# Shaping a minibinder against a protein adenylyltransferase

The target was a protein adenylyltransferase, or possibly one domain of it. The site was an exposed helix with neighbouring strands and loops, where aromatic side chains sat among acidic ones.

Target sequence: MHRIIEQNLEEIIRICTHRRVRRLAVFGSVTDDRFDPDRSDLDLLVEFEKMQPSEHADQYFGLAEDLEHLLNRPVDLVEPGGVRNPYFRKSLEDTQVEIYAAA

Starting 90-residue minibinder: NKELLEKIQEKVEELQRDYRRSGKENSEEIKEQIRELRRDFRELVKESSEELYEEVLDFFREIKNEFKANGKPNKSFAKRRQRIVKKFKQ

Predicted starting complex, target first:
């Protein structure tokens, strides 16, 4: 997993900048040594800049599509504000690794 | 857009049935179904008025969170579906 992120980091940064992402992190099983870089889904925690609701929806779906195309694997985007399950929230906090943050 | 909303509703029901049958929250089948739904929801946003954008996104996120985190039945699906359908008729 970290290798596919490192190999594509410049383009991930360009996509995040264009899509007005404030912060992007990987979490979950992607941090496990048994991760299959060719077949495994990528779980991503994303925070967007403040924007109008209509732009937010477009950027959310567009980001997912852009990253799936770039990385040639399924991605799943989770936003922190939408997480209500306390056990899932703790898992996010315990496993997340930041890969992008806006200046 | 009424046809797309009905297609989405059918896929959500199928996802619920498959999830209950399998008992697996992260199976490749469930992940693939959620990915198809995401593409359908993106099309739904393009076909909807701006006032519906956030509600449509919330609907997709609730579906995804339901089947990824916990898998509990969620009565809010029916309420949100009805609300979205009503707004589409305006």
């Amino acid at each position: 997993m970290h290798r596919i992120i490192e190999q594509n980091l410049e383009e991930i940064i360009r996509i995040c900048t264009h899509r007005r992402v404030r912060r992007l992190a990987v979490f979950g099983s992607v941090t496990d040594d048994r991760f299959d870089p060719d077949r495994s889904d990528l779980d991503l925690l994303v925070e967007f800049e403040k924007m109008q609701p209509s732009e937010h929806a477009d950027q959310y779906f567009g980001l997912a599509e852009d990253l799936e195309h770039l990385l040639n694997r399924p991605v799943d985007l989770v936003e922190p504000g939408g997480v209500r399950n306390p056990y899932f929230r703790k898992s996010l906090e315990d496993t997340q690794v930041e890969i992008y943050a806006a200046a | 857009n009424k046809e797309l909303l009905e297609k989405i509703q059918e896929k959500v029901e199928e996802l619920q049935r498959d999830y209950r049958r399998s008992g697996k929250e992260n199976s490749e089948e469930i992940k693939e179904q959620i990915r198809e739904l995401r593409r359908d929801f993106r099309e739904l946003v393009k076909e909807s008025s701006e006032e519906l954008y956030e509600e449509v996104l919330d609907f997709f996120r609730e579906i995804k969170n339901e089947f990824k985190a916990n898998g509990k039945p969620n009565k809010s699906f029916a309420k949100r579906r009805q609300r979205i359908v009503k707004k589409f008729k305006q």

The binder's helices 2 and 3 lay against target Tyr60 and Phe61, with lysines and arginines reaching the surrounding carboxylates. All structures and binding outcomes here were computed, with no experimental measurements behind them. Each candidate was built on the current lead and compared with it.

## The helical face and its rim

With E50R and N70H, the binder was predicted to hold the target far more loosely. Binder Glu50 had rested against target Ser54, while Asn70, in a loop, had no steady partner. The candidate could not be placed reliably, leaving the cause open.

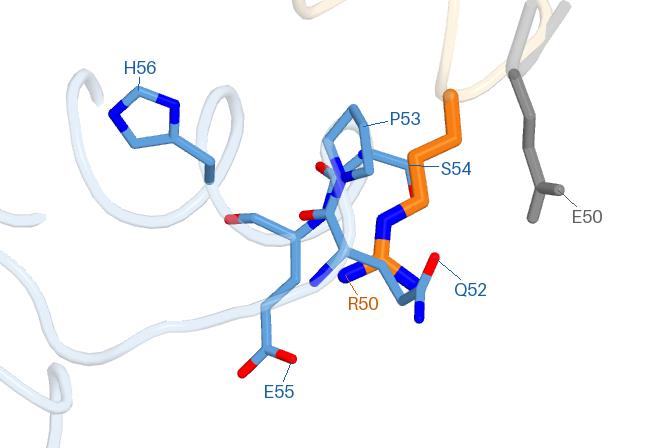
E50R overlaid on the earlier pose near target Pro53 and Ser54, with the old side chain gray, the new one orange and target residues blue. These views use one predicted model apiece and draw its polar contacts as dashes; the discussion ignores those that don't recur across predictions.

The F60I and N65D candidate's predicted affinity sank below the current lead's. Binder Phe60 had packed against target Tyr60 and Phe61, and Asn65 had grazed target Gly82. Isoleucine may have covered those rings less well, but no trustworthy pose emerged.

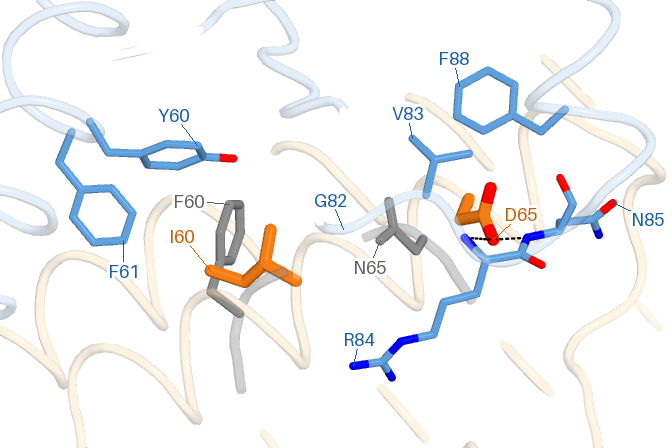
F60I and N65D with target Tyr60, Phe61 and Gly82.

What R42Y and R61A did to modelled binding was weaken it sharply. Binder Arg42 had formed a salt bridge with target Glu65, and Arg61 with target Glu79. Neither new side chain carried a charge, a plausible cost on this acidic surface, though the placement was uncertain.

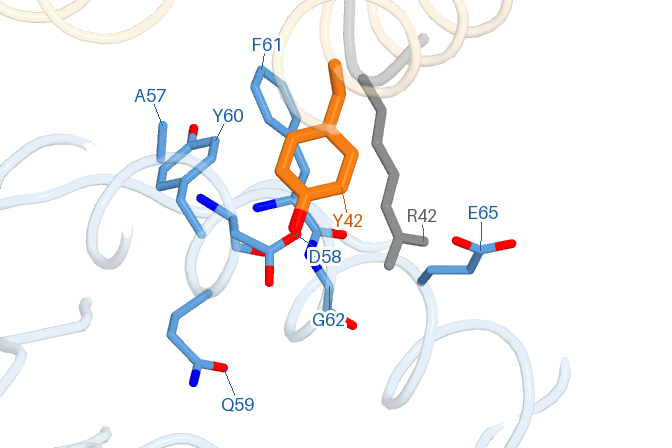
R42Y overlaid on the earlier pose near target Phe61 and Glu65.

Incorporating R35K, L57V and R61M reduced predicted affinity. Binder Arg35 had lain against target Glu68 and Pro74, and Leu57 against target His56, Ala57, Tyr60 and Phe61. The shorter valine might have left a gap, and methionine could not replace Arg61's salt bridge, but without a dependable structure neither could be blamed.

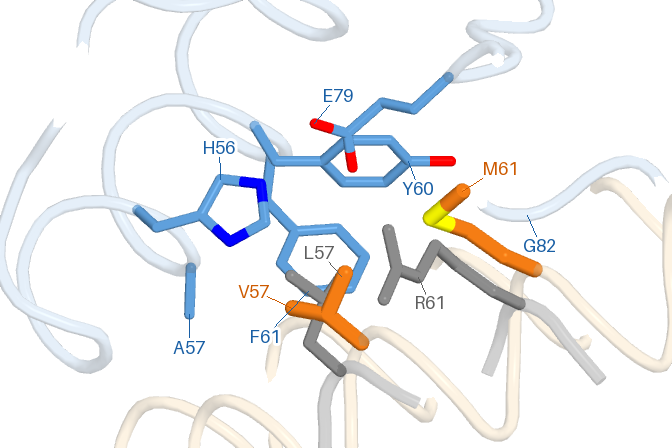
L57V and R61M with target His56, Tyr60, Phe61 and Glu79.

The computed verdict on K31L with F41Y was much weaker binding. Binder Lys31 had paired with target Asp41, and binder Phe41 had touched target Phe61. The replacements removed a charge and added a hydroxyl beside a greasy ring; the model found no convincing arrangement.

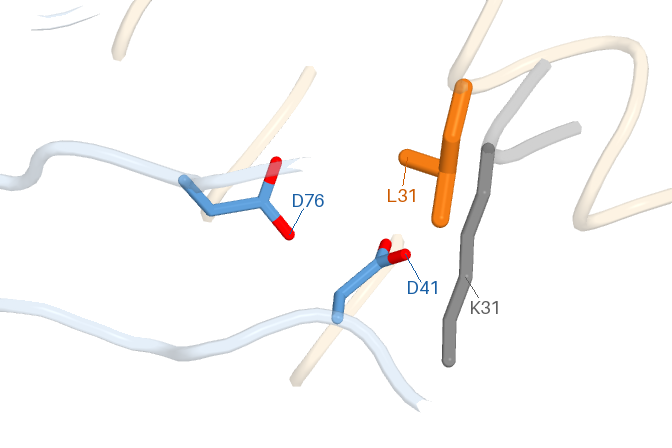
K31L with target Asp41 and Asp76.

For the R42Q and R61W candidate, predicted affinity declined. Both arginines again gave way to neutral residues, forfeiting their salt bridges to target Glu65 and Glu79. Where the bulky tryptophan would sit remained unresolved.

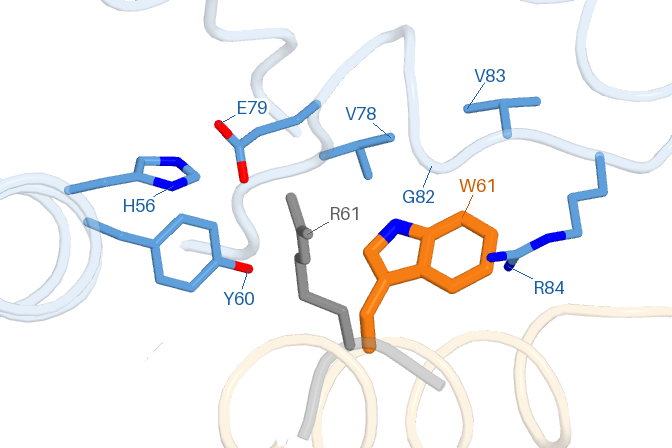
R61W with target His56, Tyr60 and Glu79.

## The binder's loop and the acidic patches

With K31R and N70Q, the binder was predicted to grip more tightly. Binder Arg31 only brushed target Asp41, but Gln70 hydrogen-bonded to target Asp76, packed against target Phe88 and made backbone hydrogen bonds with target Arg84 and Asn85. Binder Lys64 and Lys68 lost some contact with target Asp76, and Lys68 its bridge to target Asp43. The newly engaged loop may have outweighed those losses, though neither replacement was tested alone. Both were carried forward.

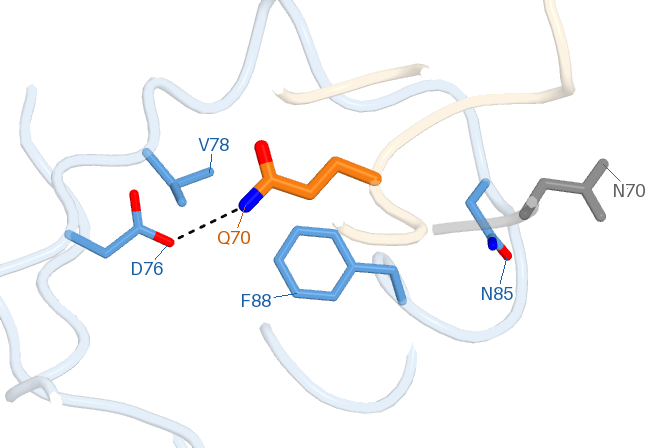
N70Q near target Asp76, Asn85 and Phe88, with the old binder overlaid on the new pose.

The R42F and R61E candidate's computed affinity fell far below the current lead's. Phenylalanine gave up the bridge to target Glu65, while glutamate put a negative charge where binder Arg61 had met target Glu79. Repulsion was a reasonable suspicion, with no reliable pose to confirm it.

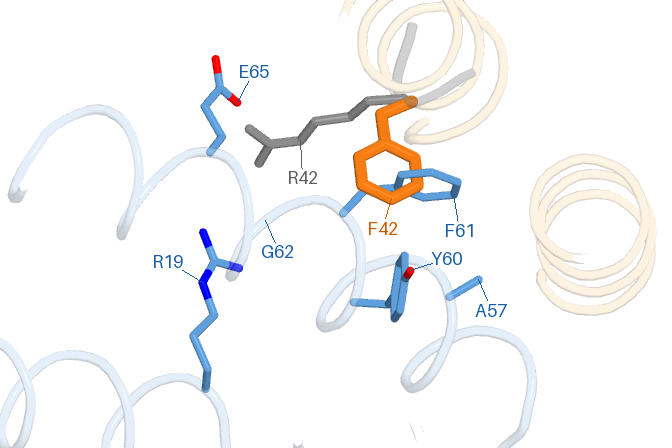
R42F overlaid on the earlier pose near target Phe61 and Glu65.

The predicted effect of R35H and Q70G was to weaken binding. Binder His35 hydrogen-bonded to target Glu68 in place of arginine's contacts with target Asp41 and Pro74. Gly70 kept none of glutamine's steady contacts, perhaps because it lacked a side chain and loosened the loop.

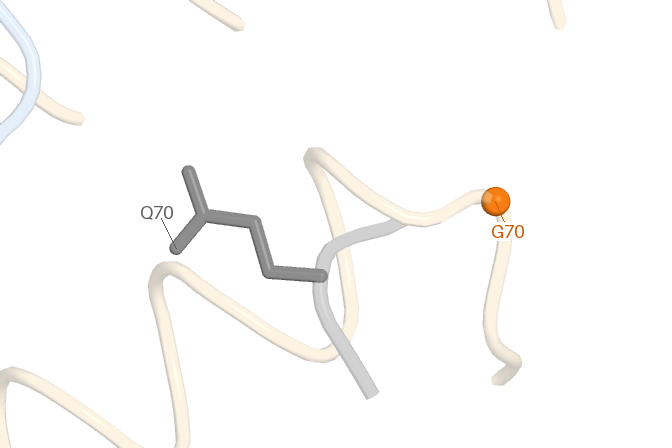
Q70G, with the old binder overlaid on the new pose and no target residue near enough to draw.

## Along the target's helix

Incorporating Y53K boosted predicted affinity. Binder Tyr53, on helix 3, had only leaned on target Ser54; lysine kept that contact and added a salt bridge to target Asp58. Binder Arg42 and Val45 also reached Asp58, and binder Glu50 hydrogen-bonded to Ser54. A positive charge apparently suited this end of the helix, and the candidate became the current lead.

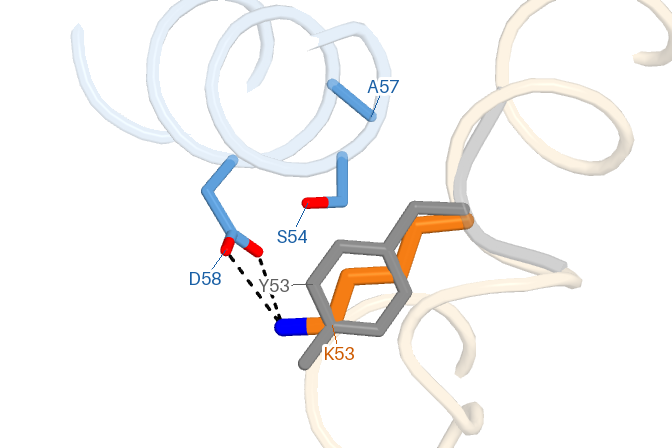
Y53K with target Ser54, Ala57 and Asp58.

The expectation for R38L with K68N was weaker binding. Binder Leu38 still touched target Phe61 but lost arginine's packing against target Ala64 and its salt bridge to target Glu68. Binder Asn68 scarcely reached target Asp76, lysine's former partner. Either lost charge pair could have mattered.

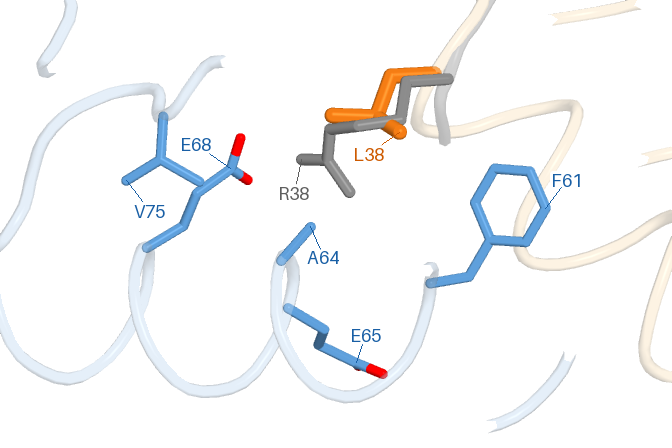
R38L with target Phe61, Ala64 and Glu68.

For the F60Y candidate, predicted affinity held steady. The new tyrosine packed against target Tyr60 and Phe61 as phenylalanine had, suggesting that the hydroxyl was tolerated but added little. The current lead stayed.

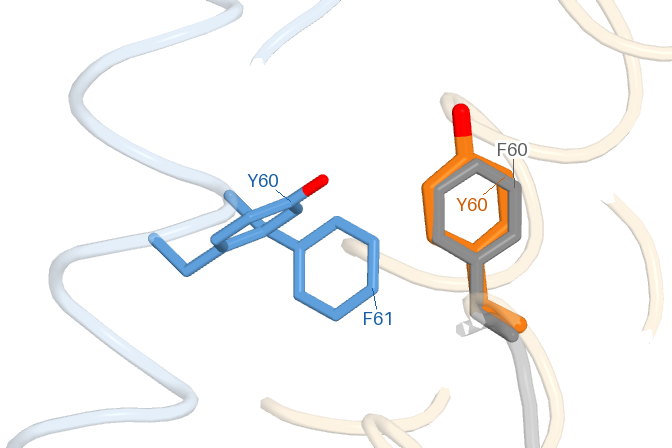
F60Y with target Tyr60 and Phe61.

With R42W, the binder was modelled to bind about as well as before. Tryptophan spread over target Asp58, Phe61 and Gly62, removing a positive charge near target Arg19 but also the bridge to target Glu65, which binder Arg38 took over. The gains and losses seemed to cancel, and the replacement was not kept here.

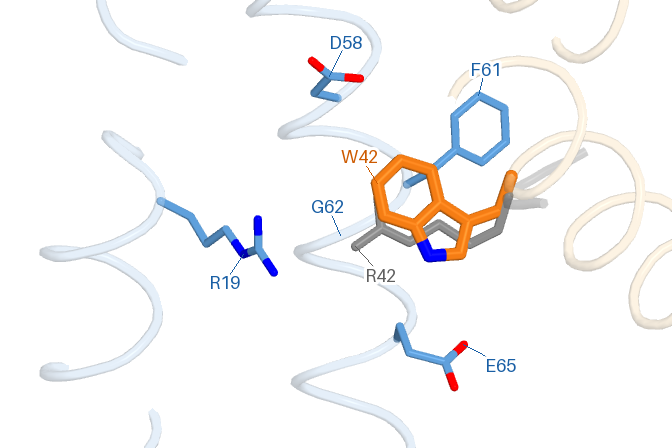
R42W with target Arg19, Asp58, Phe61, Gly62 and Glu65.

The R38K, F41H and A69P candidate's predicted affinity stayed about level. Binder Lys38 preserved the bridge to target Glu68, and His41 still met target Phe61. Binder Pro69 lost alanine's backbone hydrogen bond to target Asn85, and binder Arg39 let go of Glu68. Retaining a charge and a ring may have sufficed, but the current lead was unchanged.

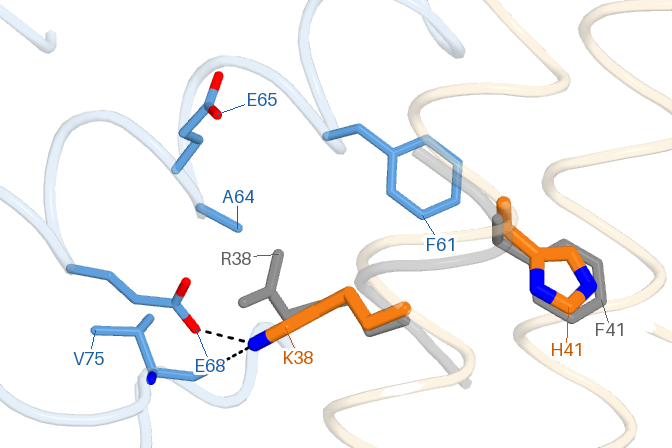
R38K and F41H with target Phe61, Ala64 and Glu68.

What K53V did to computed binding was weaken it. Valine still touched target Ser54 but not target Asp58, and the neighbouring contacts that had arrived with lysine disappeared. Like the original tyrosine, it offered no positive charge, strengthening the case for that salt bridge.

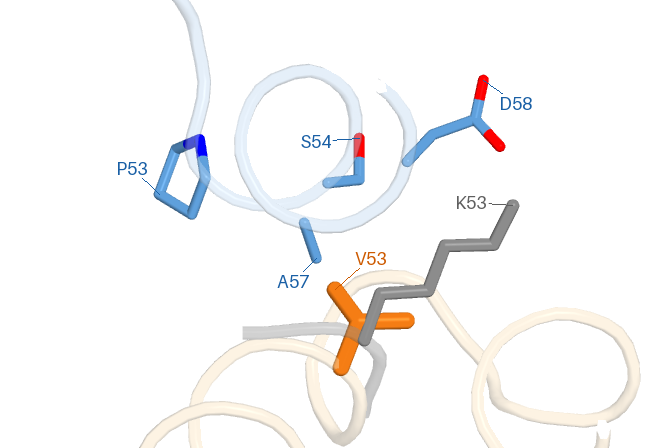
K53V with target Ser54, Ala57 and Asp58.

## The loop beside target Asn85

Incorporating A69R left predicted affinity essentially unaltered. Binder Ala69 had made a backbone hydrogen bond to target Asn85, whereas arginine merely skimmed target Asn85 and Phe88. Its long side chain seemed to find nothing useful, and it was not retained.

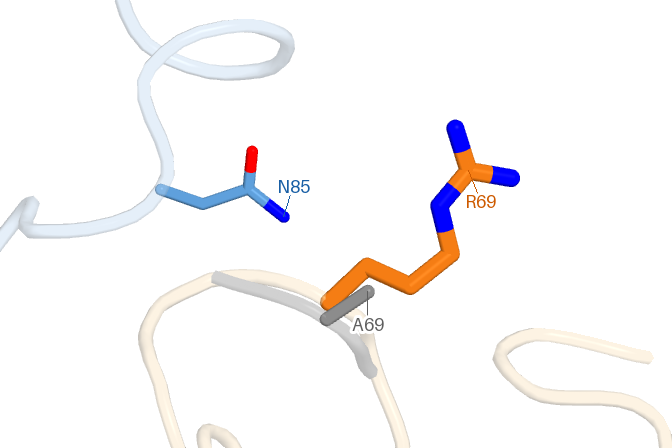
A69R with target Asn85.

The forecast for A69N was roughly unchanged binding. Asparagine hydrogen-bonded to target Asn85, while binder Arg42 lost its bond to the backbone of target Asp58. Binder position 69 appeared permissive, and alanine stayed.

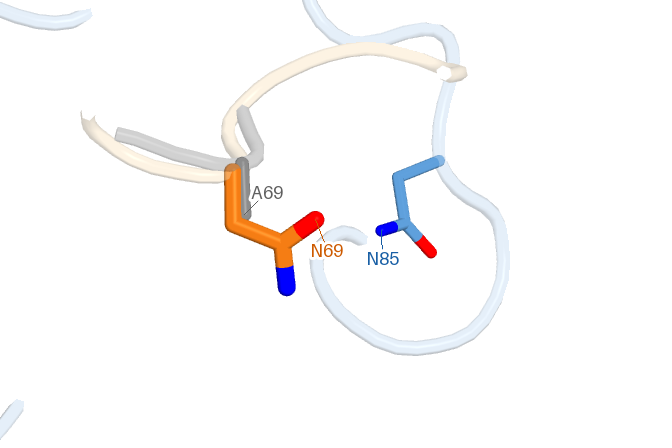
A69N with target Asn85.

## Where the binder's helices meet the target

For the R35Q, R42W and K68M candidate, predicted affinity improved. Binder Gln35 traded arginine's bonds with target Ser40 and Asp41 for a hydrogen bond to the backbone of target Val75, still touching target Pro74. Binder Trp42 covered target Asp58, Phe61, Gly62 and Glu65. Binder Met68 gave up the bridge to target Asp76, and Gln70 also lost its bond there. R42W alone had made little difference, so the gain presumably needed one or both partners, though the contacts did not clearly explain it. All three were carried forward.

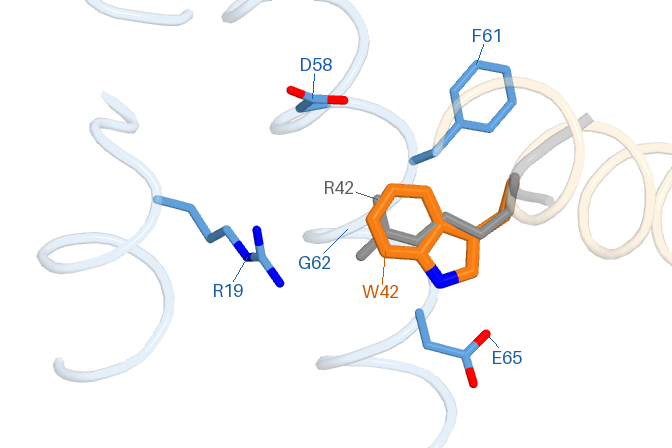
R42W with target Asp58, Phe61, Gly62 and Glu65.

With W42F, E54L and F60L, the binder was predicted to bind far more loosely. Binder Trp42 and Phe60 had both packed against target Phe61, and binder Glu54 against target Pro53. Smaller side chains at 42 and 60 may have thinned that packing, but no credible pose was available to separate the effects.

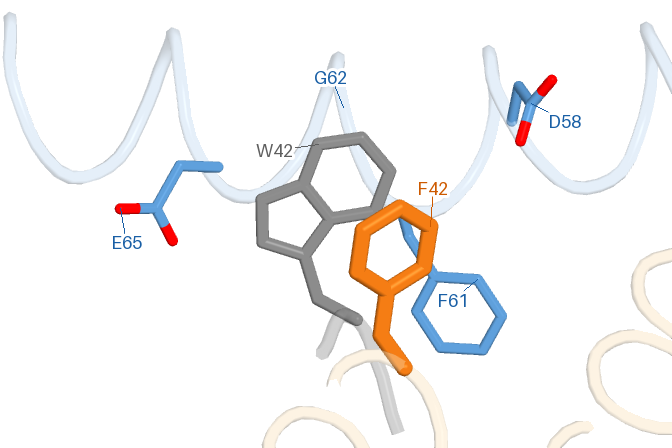
W42F overlaid on the earlier pose near target Asp58, Phe61 and Glu65.

## What this surface wants

The best design carried K31R, R35Q, R42W, Y53K, K68M and N70Q. Its interface was confidently modelled, and its predicted binding was far better than the starting design's.

Final sequence: NKELLEKIQEKVEELQRDYRRSGKENSEEIREQIQELRRDFWELVKESSEELKEEVLDFFREIKNEFMAQGKPNKSFAKRRQRIVKKFKQ

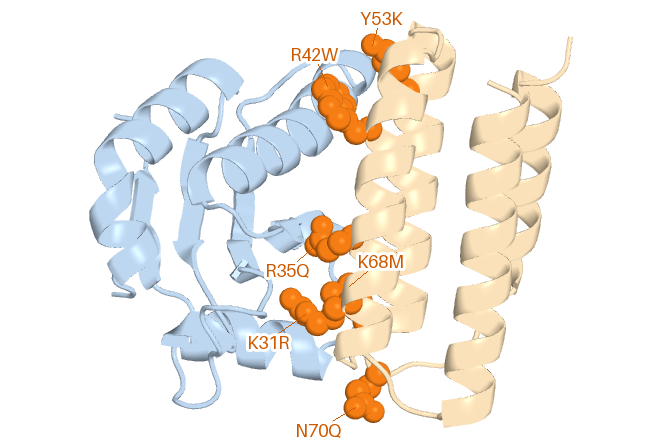
The final complex, with the target pale blue, the binder pale orange and side chains that differ from the start as orange spheres.

The predictions favored a well-covered aromatic centre. Binder Phe41, Trp42, Val45, Leu57 and Phe60 surrounded target Phe61, with the last two also meeting target Tyr60. Binder position 60 accepted either phenylalanine or tyrosine, and position 42 arginine or tryptophan.

Around that centre, they favored positive side chains facing target carboxylates. The clearest case was binder Lys53 opposite target Asp58. In the final model, binder Arg31 also paired with target Asp41 and Asp43, Arg38 and Arg39 with Glu68, Arg61 with Glu79, and Lys64 with Asp76. Not every charge was needed: neutral residues served at binder positions 35 and 68. Binder Gln70 arrived with an improvement, although its contacts did not persist in the final model.

The predictions argued against an uncharged residue at binder position 53. More tentatively, since these replacements came in combinations, they disfavored removing Arg61, losing the positive charge at 38, shrinking Leu57 or putting an aliphatic residue at 60.